Client: The target is Vgr related protein, from Synechococcales.

Target sequence: MEMIPYLSPASQEVLTIVSSRVRILENGPACNQYDIFGFFSAPRRELTICSSRILSFGQPERDFNETLLHESVHVAQACRSQFRSLWAFGIKRSAMPLSAAKAADLKKVLAFDSQLAQIDREAFYMENKPELVRFVVRKYCF

Starting minibinder: MSEKEKILEEFKESLLEILLKSKKSKLSKKEAEEAANDFLNFFQGEFYGSGSGGGSFLNAIFMKYDLDDEDFEAIRKVYKEYKKKKKKLQ

Folding the sequences together gives this model.
Amino acid sequence: MEMIPYLSPASQEVLTIVSSRVRILENGPACNQYDIFGFFSAPRRELTICSSRILSFGQPERDFNETLLHESVHVAQACRSQFRSLWAFGIKRSAMPLSAAKAADLKKVLAFDSQLAQIDREAFYMENKPELVRFVVRKYCF
Amino acid sequence: MSEKEKILEEFKESLLEILLKSKKSKLSKKEAEEAANDFLNFFQGEFYGSGSGGGSFLNAIFMKYDLDDEDFEAIRKVYKEYKKKKKKLQ
Repeated sequence: MEMIPYLSPASQEVLTIVSSRVRILENGPACNQYDIFGFFSAPRRELTICSSRILSFGQPERDFNETLLHESVHVAQACRSQFRSLWAFGIKRSAMPLSAAKAADLKKVLAFDSQLAQIDREAFYMENKPELVRFVVRKYCF
Repeated sequence: MSEKEKILEEFKESLLEILLKSKKSKLSKKEAEEAANDFLNFFQGEFYGSGSGGGSFLNAIFMKYDLDDEDFEAIRKVYKEYKKKKKKLQ
């Protein structure tokens, strides 16, 4: 996997744990169709990292770690429902401060549905907190 | 066909109508069908991800199909109707 040299030891541990519950993919058709660095599919049980896009357009050490951790939060949210959907953990919004850039990224989602926005807010909040991601994955997927 | 399936199909048809009538985006019927499916996948919680620079999948759909604020408000309105109907079934 192209991402592994850029992952911190904590992110590699998360990758190992999450890979026992979902397929881990690098690249693929969706990475060429959308302007994204990664995505998670609950019904397919697939976590995809758009490694070629990150290497071409991103900052690999930051973006491989943040993308993997972000999507791993969604894995934990999916484990809560046995992969039928994503169930937010329910962390209060005031307990999850985001940078202005990340809050702006959620603006359209929030206008549609506060529950969908909560799901993404949890992932954006945790994507730079690998120990918290490990905790929620262990708590809800095992 | 269950009532739940009827409500979802009506929502998809409403999305398709909006997408075909978009003033900014000149989508073919095939492209409008693809966009409607992308929105359905997002709204049902089946795909979540970071976009380039950390954006949501919703933003990625809007960029891919070149949708504007008028399209956004129309889609938001039919989504709210869908959510109301879905909640009444529970």

Consultant: All structures and outcomes here are computed predictions, untested by experiment.

Client: Could you estimate whether p.Ser52Ala in the binder strengthens, weakens or preserves binding?

Consultant: Preserves it, by this estimate. This loop position loses its backbone hydrogen bond with target Asp35 but still rests against target Phe37, so that bond seems dispensable. The starting sequence remains the working design.

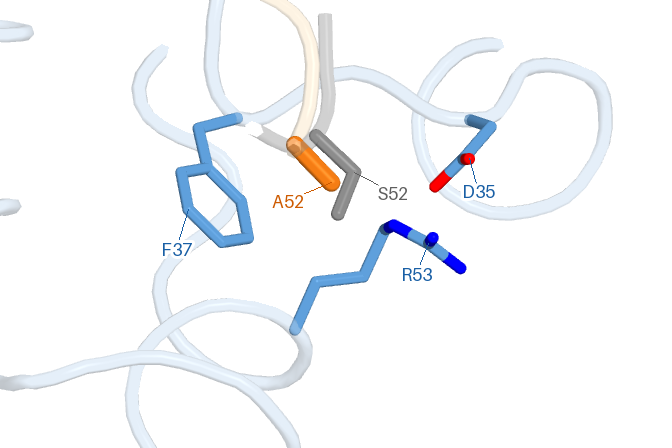
p.Ser52Ala, with the old side chain gray, the new one orange, and target Asp35, Phe37 and Arg53 blue. Throughout, dashed lines are the polar contacts of just the one model drawn; the discussion ignores those that don't recur across predictions.

Client: Would p.Arg76Trp disrupt binding?

Consultant: Yes, predicted binding weakens, so arginine stays. In helix 4, both residues touch target Phe112 and hydrogen-bond to the backbone of target Ala111. Only arginine also packs against Ala111, perhaps because its flexible chain fits better than a rigid ring.

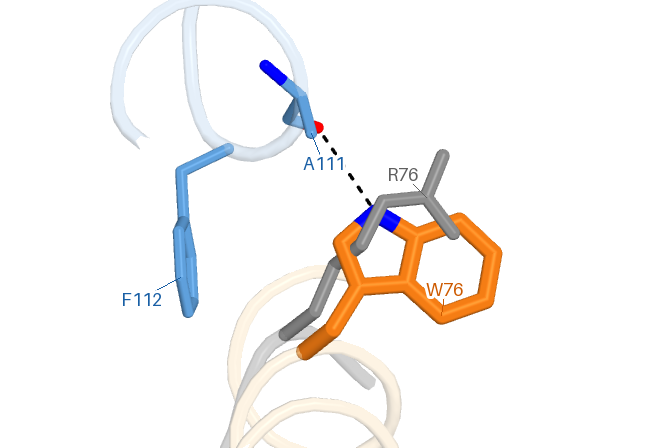
p.Arg76Trp beside target Ala111 and Phe112.

Client: So if I introduce p.Ser56Lys, does binding go down?

Consultant: Yes, it is predicted to drop. The loop serine only grazes the target. Lysine reaches target Phe124, but binder Ser50 loses its backbone bonds with target Phe37 and Gly38. That lost strand pairing may outweigh the loop's new bonds to target Asp120, and serine stays.

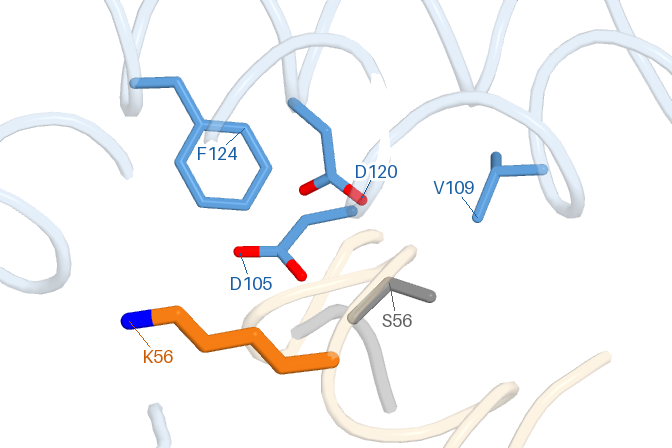
p.Ser56Lys with target Asp105, Val109, Asp120 and Phe124.

Client: Does p.Lys83Ser show enhanced affinity over the working design?

Consultant: No, predicted affinity is comparable, and the mutation is not kept. Serine gives up helix 4's salt bridge with target Asp113 and finds no lasting contact, suggesting that this charge pair contributes little.

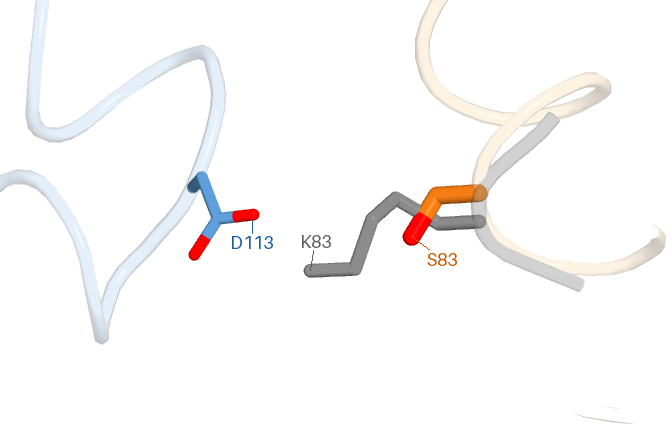
p.Lys83Ser near target Asp113.

Client: Evaluate p.Gly49Met: better binder, worse binder, or equivalent?

Consultant: Equivalent, as modelled, so glycine stays. Both residues in this strand position merely brush target Gly38, Phe39, Glu71 and His74. The added hydrophobic chain apparently finds no pocket to fill.

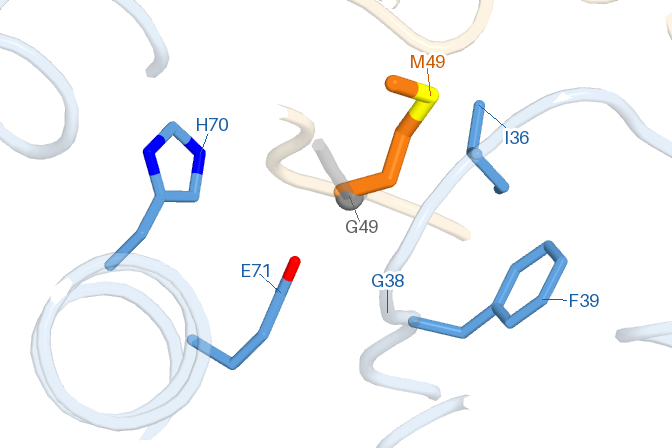
p.Gly49Met with target Gly38, Phe39, His70 and Glu71.

Client: What is your best estimate for p.Tyr48Arg: is binding strengthened, weakened or preserved?

Consultant: Preserved, by this estimate. The strand tyrosine pairs with the backbone of target Phe40 and lies against target His74, Leu86 and Ile119, whereas arginine hardly engages. New contacts from binder Phe62 and Met63 might compensate, but the contacts don't clearly explain the tie. Tyrosine stays.

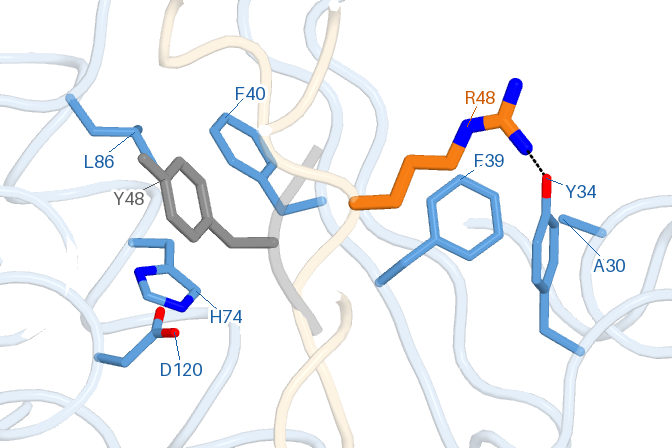
p.Tyr48Arg with target Phe39, Phe40, His74 and Leu86.

Client: Would p.Tyr79Phe disrupt binding?

Consultant: No, modelled binding looks undisturbed. Removing the hydroxyl in helix 4 costs a hydrogen bond to target Asp113, but the ring still meets target Phe112 and Asp113 and adds Leu116. Ring packing may be what counts. The working design is unchanged.

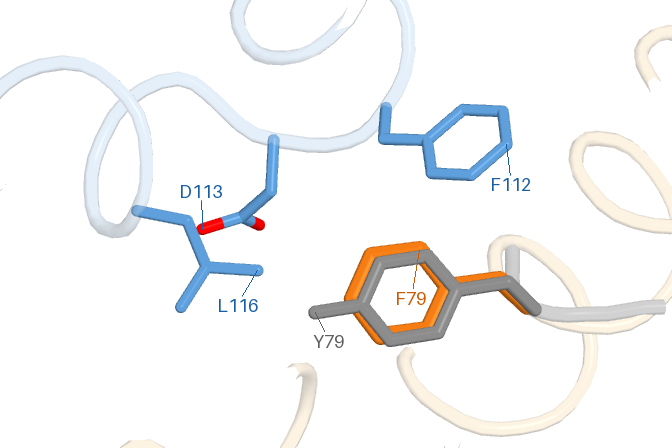
p.Tyr79Phe beside target Phe112, Asp113 and Leu116.

Client: If I introduce p.Lys83Tyr, does binding go down?

Consultant: Yes, it drops in the prediction, so lysine stays. Tyrosine trades the salt bridge with target Asp113 for a glancing touch. Serine loses that bridge without penalty, so the bulky ring may be responsible, though the contacts don't show how.

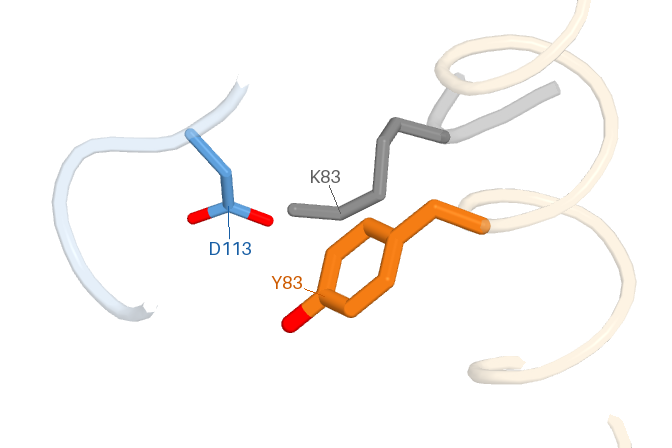
p.Lys83Tyr near target Asp113.

Client: Does the p.Gly45Ala design show enhanced affinity?

Consultant: Yes, predicted affinity is enhanced, and this becomes the working design. Glycine only skims target Leu86, while alanine forms a backbone hydrogen bond with it. Binder Tyr48 gains a bond to the backbone of target Leu116, and binder Ser50 one to target Glu71. Alanine restricts backbone freedom, which may settle this loop and the adjoining strand.

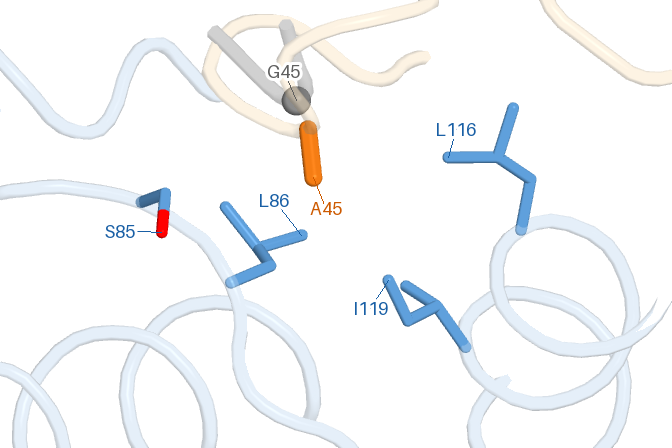
p.Gly45Ala with target Ser85, Leu86, Leu116 and Ile119.

Client: Evaluate p.Lys64Phe: better, worse, or equivalent?

Consultant: Equivalent, as computed, so lysine stays. Either side chain in helix 3 lies against target Gln33 and Tyr34. Contacts elsewhere are both gained and lost, and the aromatic ring brings no evident advantage.

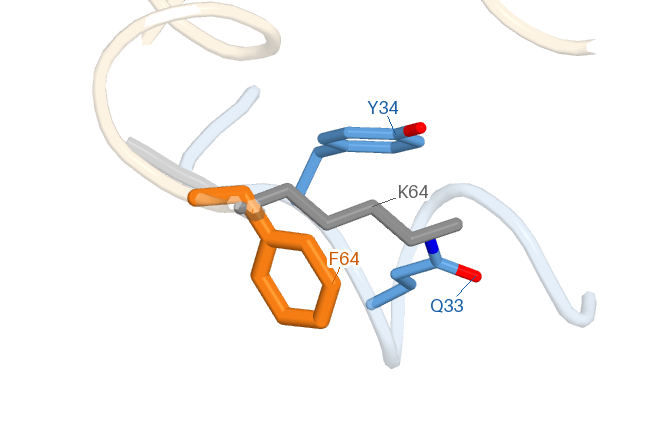
p.Lys64Phe beside target Gln33 and Tyr34.

Client: Could you estimate whether p.Phe47Val strengthens, weakens or preserves binding?

Consultant: Strengthens, by this estimate, so it joins p.Gly45Ala in the working design. Both residues touch target Phe39 and Ser41, and binder Lys80 loses a hydrogen bond, so contacts don't explain the gain. Valine's branched side chain favors extended backbones and may stabilize this strand.

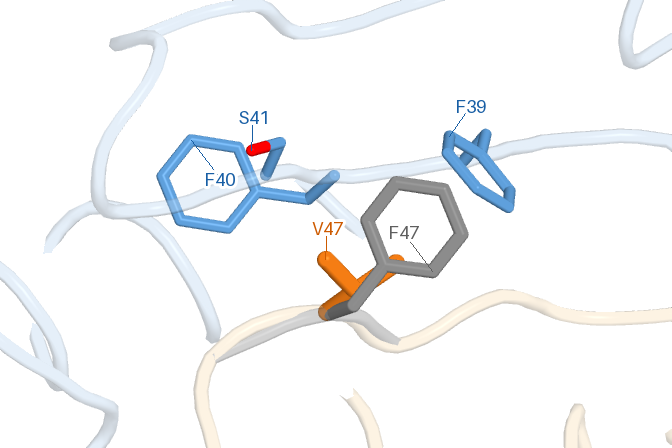
p.Phe47Val alongside target Phe39, Phe40 and Ser41.

Client: Would p.Ser50Lys disrupt binding?

Consultant: No, it enhances predicted binding and is carried forward too. The strand keeps its backbone bonds with target Phe37 and Gly38 and its contact with His70. Serine's hydrogen bond to target Glu71 gives way to salt bridges with target Glu66 and Glu127, plus packing against Phe124. A long, positively charged side chain appears well matched to this acidic patch.

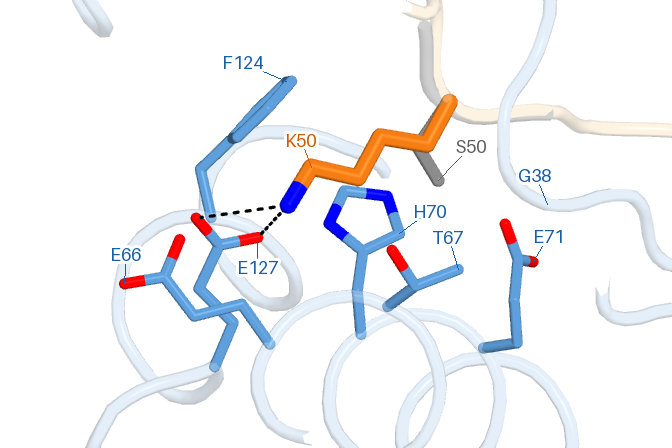
p.Ser50Lys among target Glu66, His70, Glu71, Phe124 and Glu127.

Client: So if I introduce p.Ser52Pro, does binding go down?

Consultant: No, it is expected to hold steady. Proline cannot donate hydrogen bonds, and the loop loses those to target Asp35 and Ile36, but the ring nestles against both and target Phe37. As with alanine, hydrogen bonding here seems optional. Serine stays.

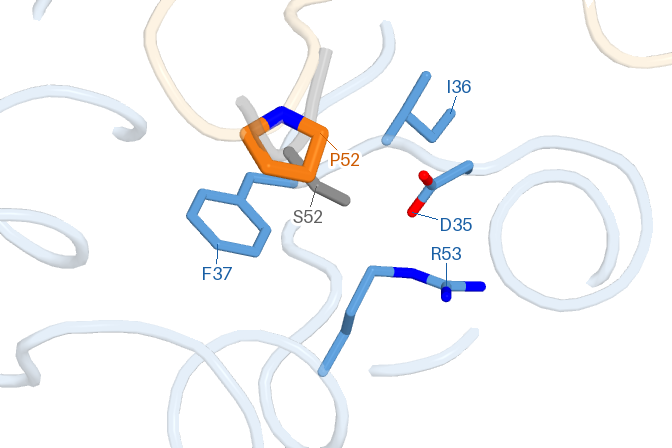
p.Ser52Pro with target Asp35, Ile36, Phe37 and Arg53.

Client: Does p.Gly53Ala show enhanced affinity over the working design?

Consultant: No, computed affinity is comparable, so glycine stays. Neither residue makes a persistent target contact from this loop, which probably leaves the extra methyl group little to do.

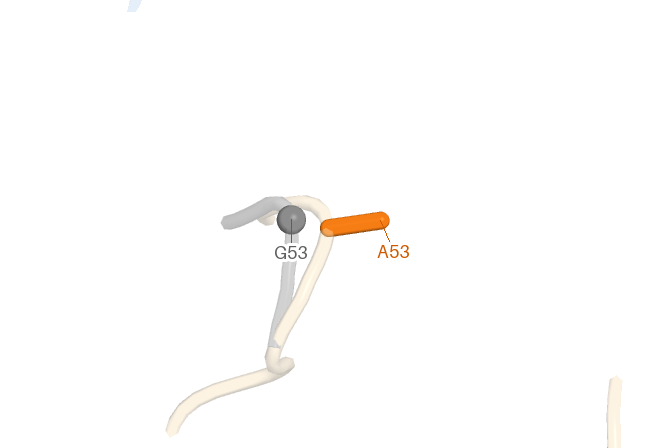
p.Gly53Ala, with no target residue near enough to draw.

Client: Evaluate p.Ile61Leu: better binder, worse binder, or equivalent?

Consultant: Equivalent in the prediction, and it is not kept. Leucine reaches target Tyr34 from helix 3, where isoleucine has no stable contact, but this extra hydrophobic touch seems too minor to matter.

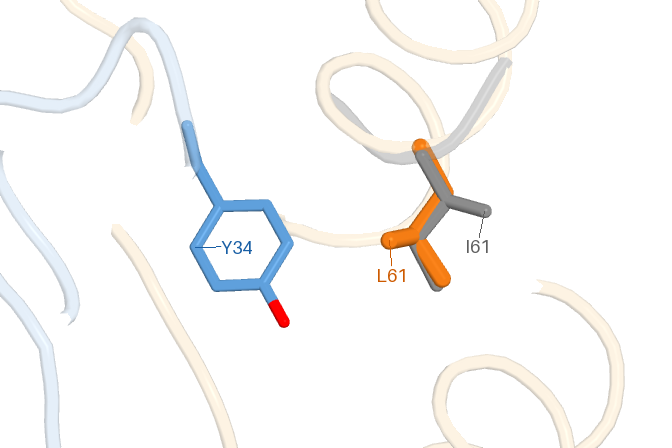
p.Ile61Leu beside target Tyr34.

Client: By your estimate, does p.Ala45Leu strengthen, weaken or preserve binding?

Consultant: Weakens it greatly, by this estimate, so alanine stays. Leucine keeps the backbone bond with target Leu86 and adds contacts with target Gln115, Leu116 and Ile119. However, binder Phe42 shifts from target Val109 to Leu116, and binder Ser52 and Gly55 lose hydrogen bonds. The extra bulk may push the binder out of its best fit.

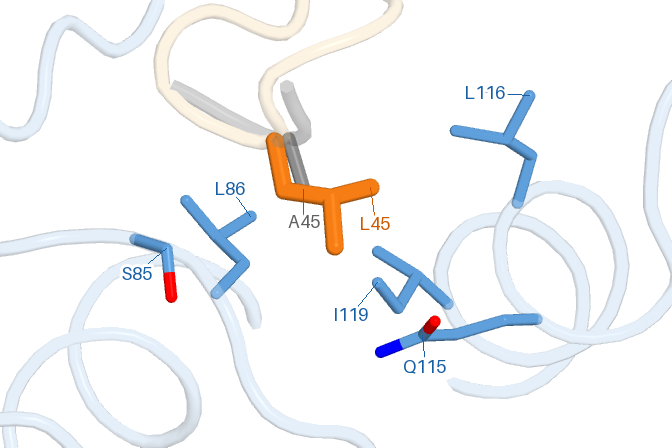
p.Ala45Leu with target Leu86, Gln115, Leu116 and Ile119.

Client: Would p.Asn59Val disrupt binding?

Consultant: Yes, predicted binding is severely disrupted, so asparagine stays. Both residues touch target Lys108, but with valine, binder Phe57 leaves target Phe39, and binder Ser52 and Gly55 lose bonds to target Asp35 and Asp105, respectively. A branched, nonpolar residue may sit poorly early in helix 3 and disturb the preceding loop.

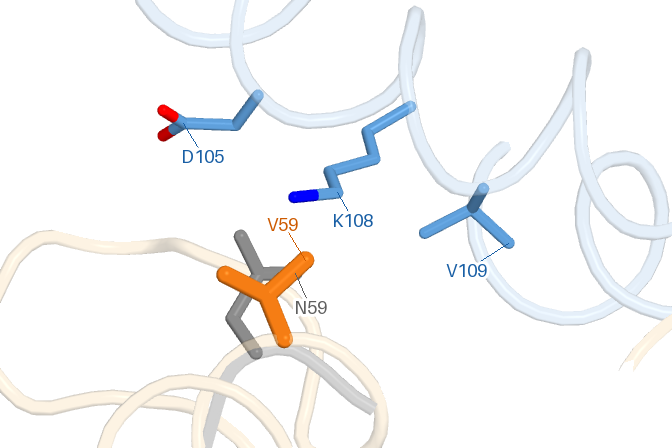
p.Asn59Val near target Asp105, Lys108 and Val109.

Client: Which design is best overall?

Consultant: The p.Gly45Ala/p.Phe47Val/p.Ser50Lys design is predicted to bind far better than the start, with a confidently modelled interface.

Its sequence: MSEKEKILEEFKESLLEILLKSKKSKLSKKEAEEAANDFLNFFQAEVYGKGSGGGSFLNAIFMKYDLDDEDFEAIRKVYKEYKKKKKKLQ

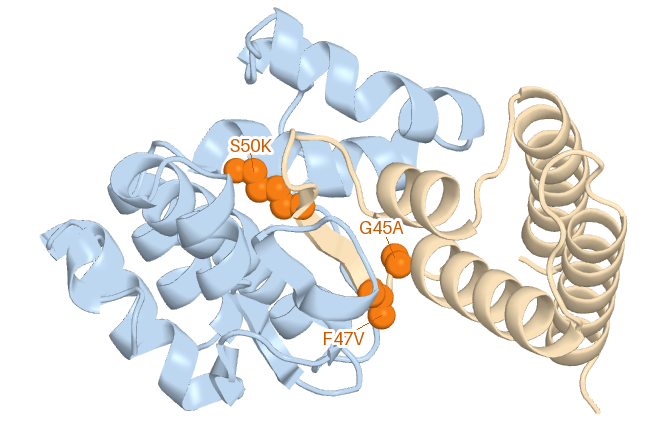
The final complex, with the target pale blue, the binder pale orange and the mutated side chains as orange spheres.

Client: What does this target want from a binder?

Consultant: The predictions favor a binder strand paired with the backbone of target Phe37, Gly38 and Phe40. On the binder, they favor a small alanine at 45, a strand-friendly valine at 47, and a long, positive lysine at 50 reaching target Glu66 and Glu127.

Binder Phe43, Leu58, Phe72, Ile75 and Tyr79 form a hydrophobic cluster around target Phe112, although only 79 is varied here, and phenylalanine serves equally. Alongside them, arginine is preferred to tryptophan at binder position 76.

The predictions also disfavor lysine at binder position 56, tyrosine at 83, and especially leucine at 45 and valine at 59. Added contacts alone are a poor guide: the favored side chains seem to suit their local backbone while leaving the strand and its flanking loops well seated.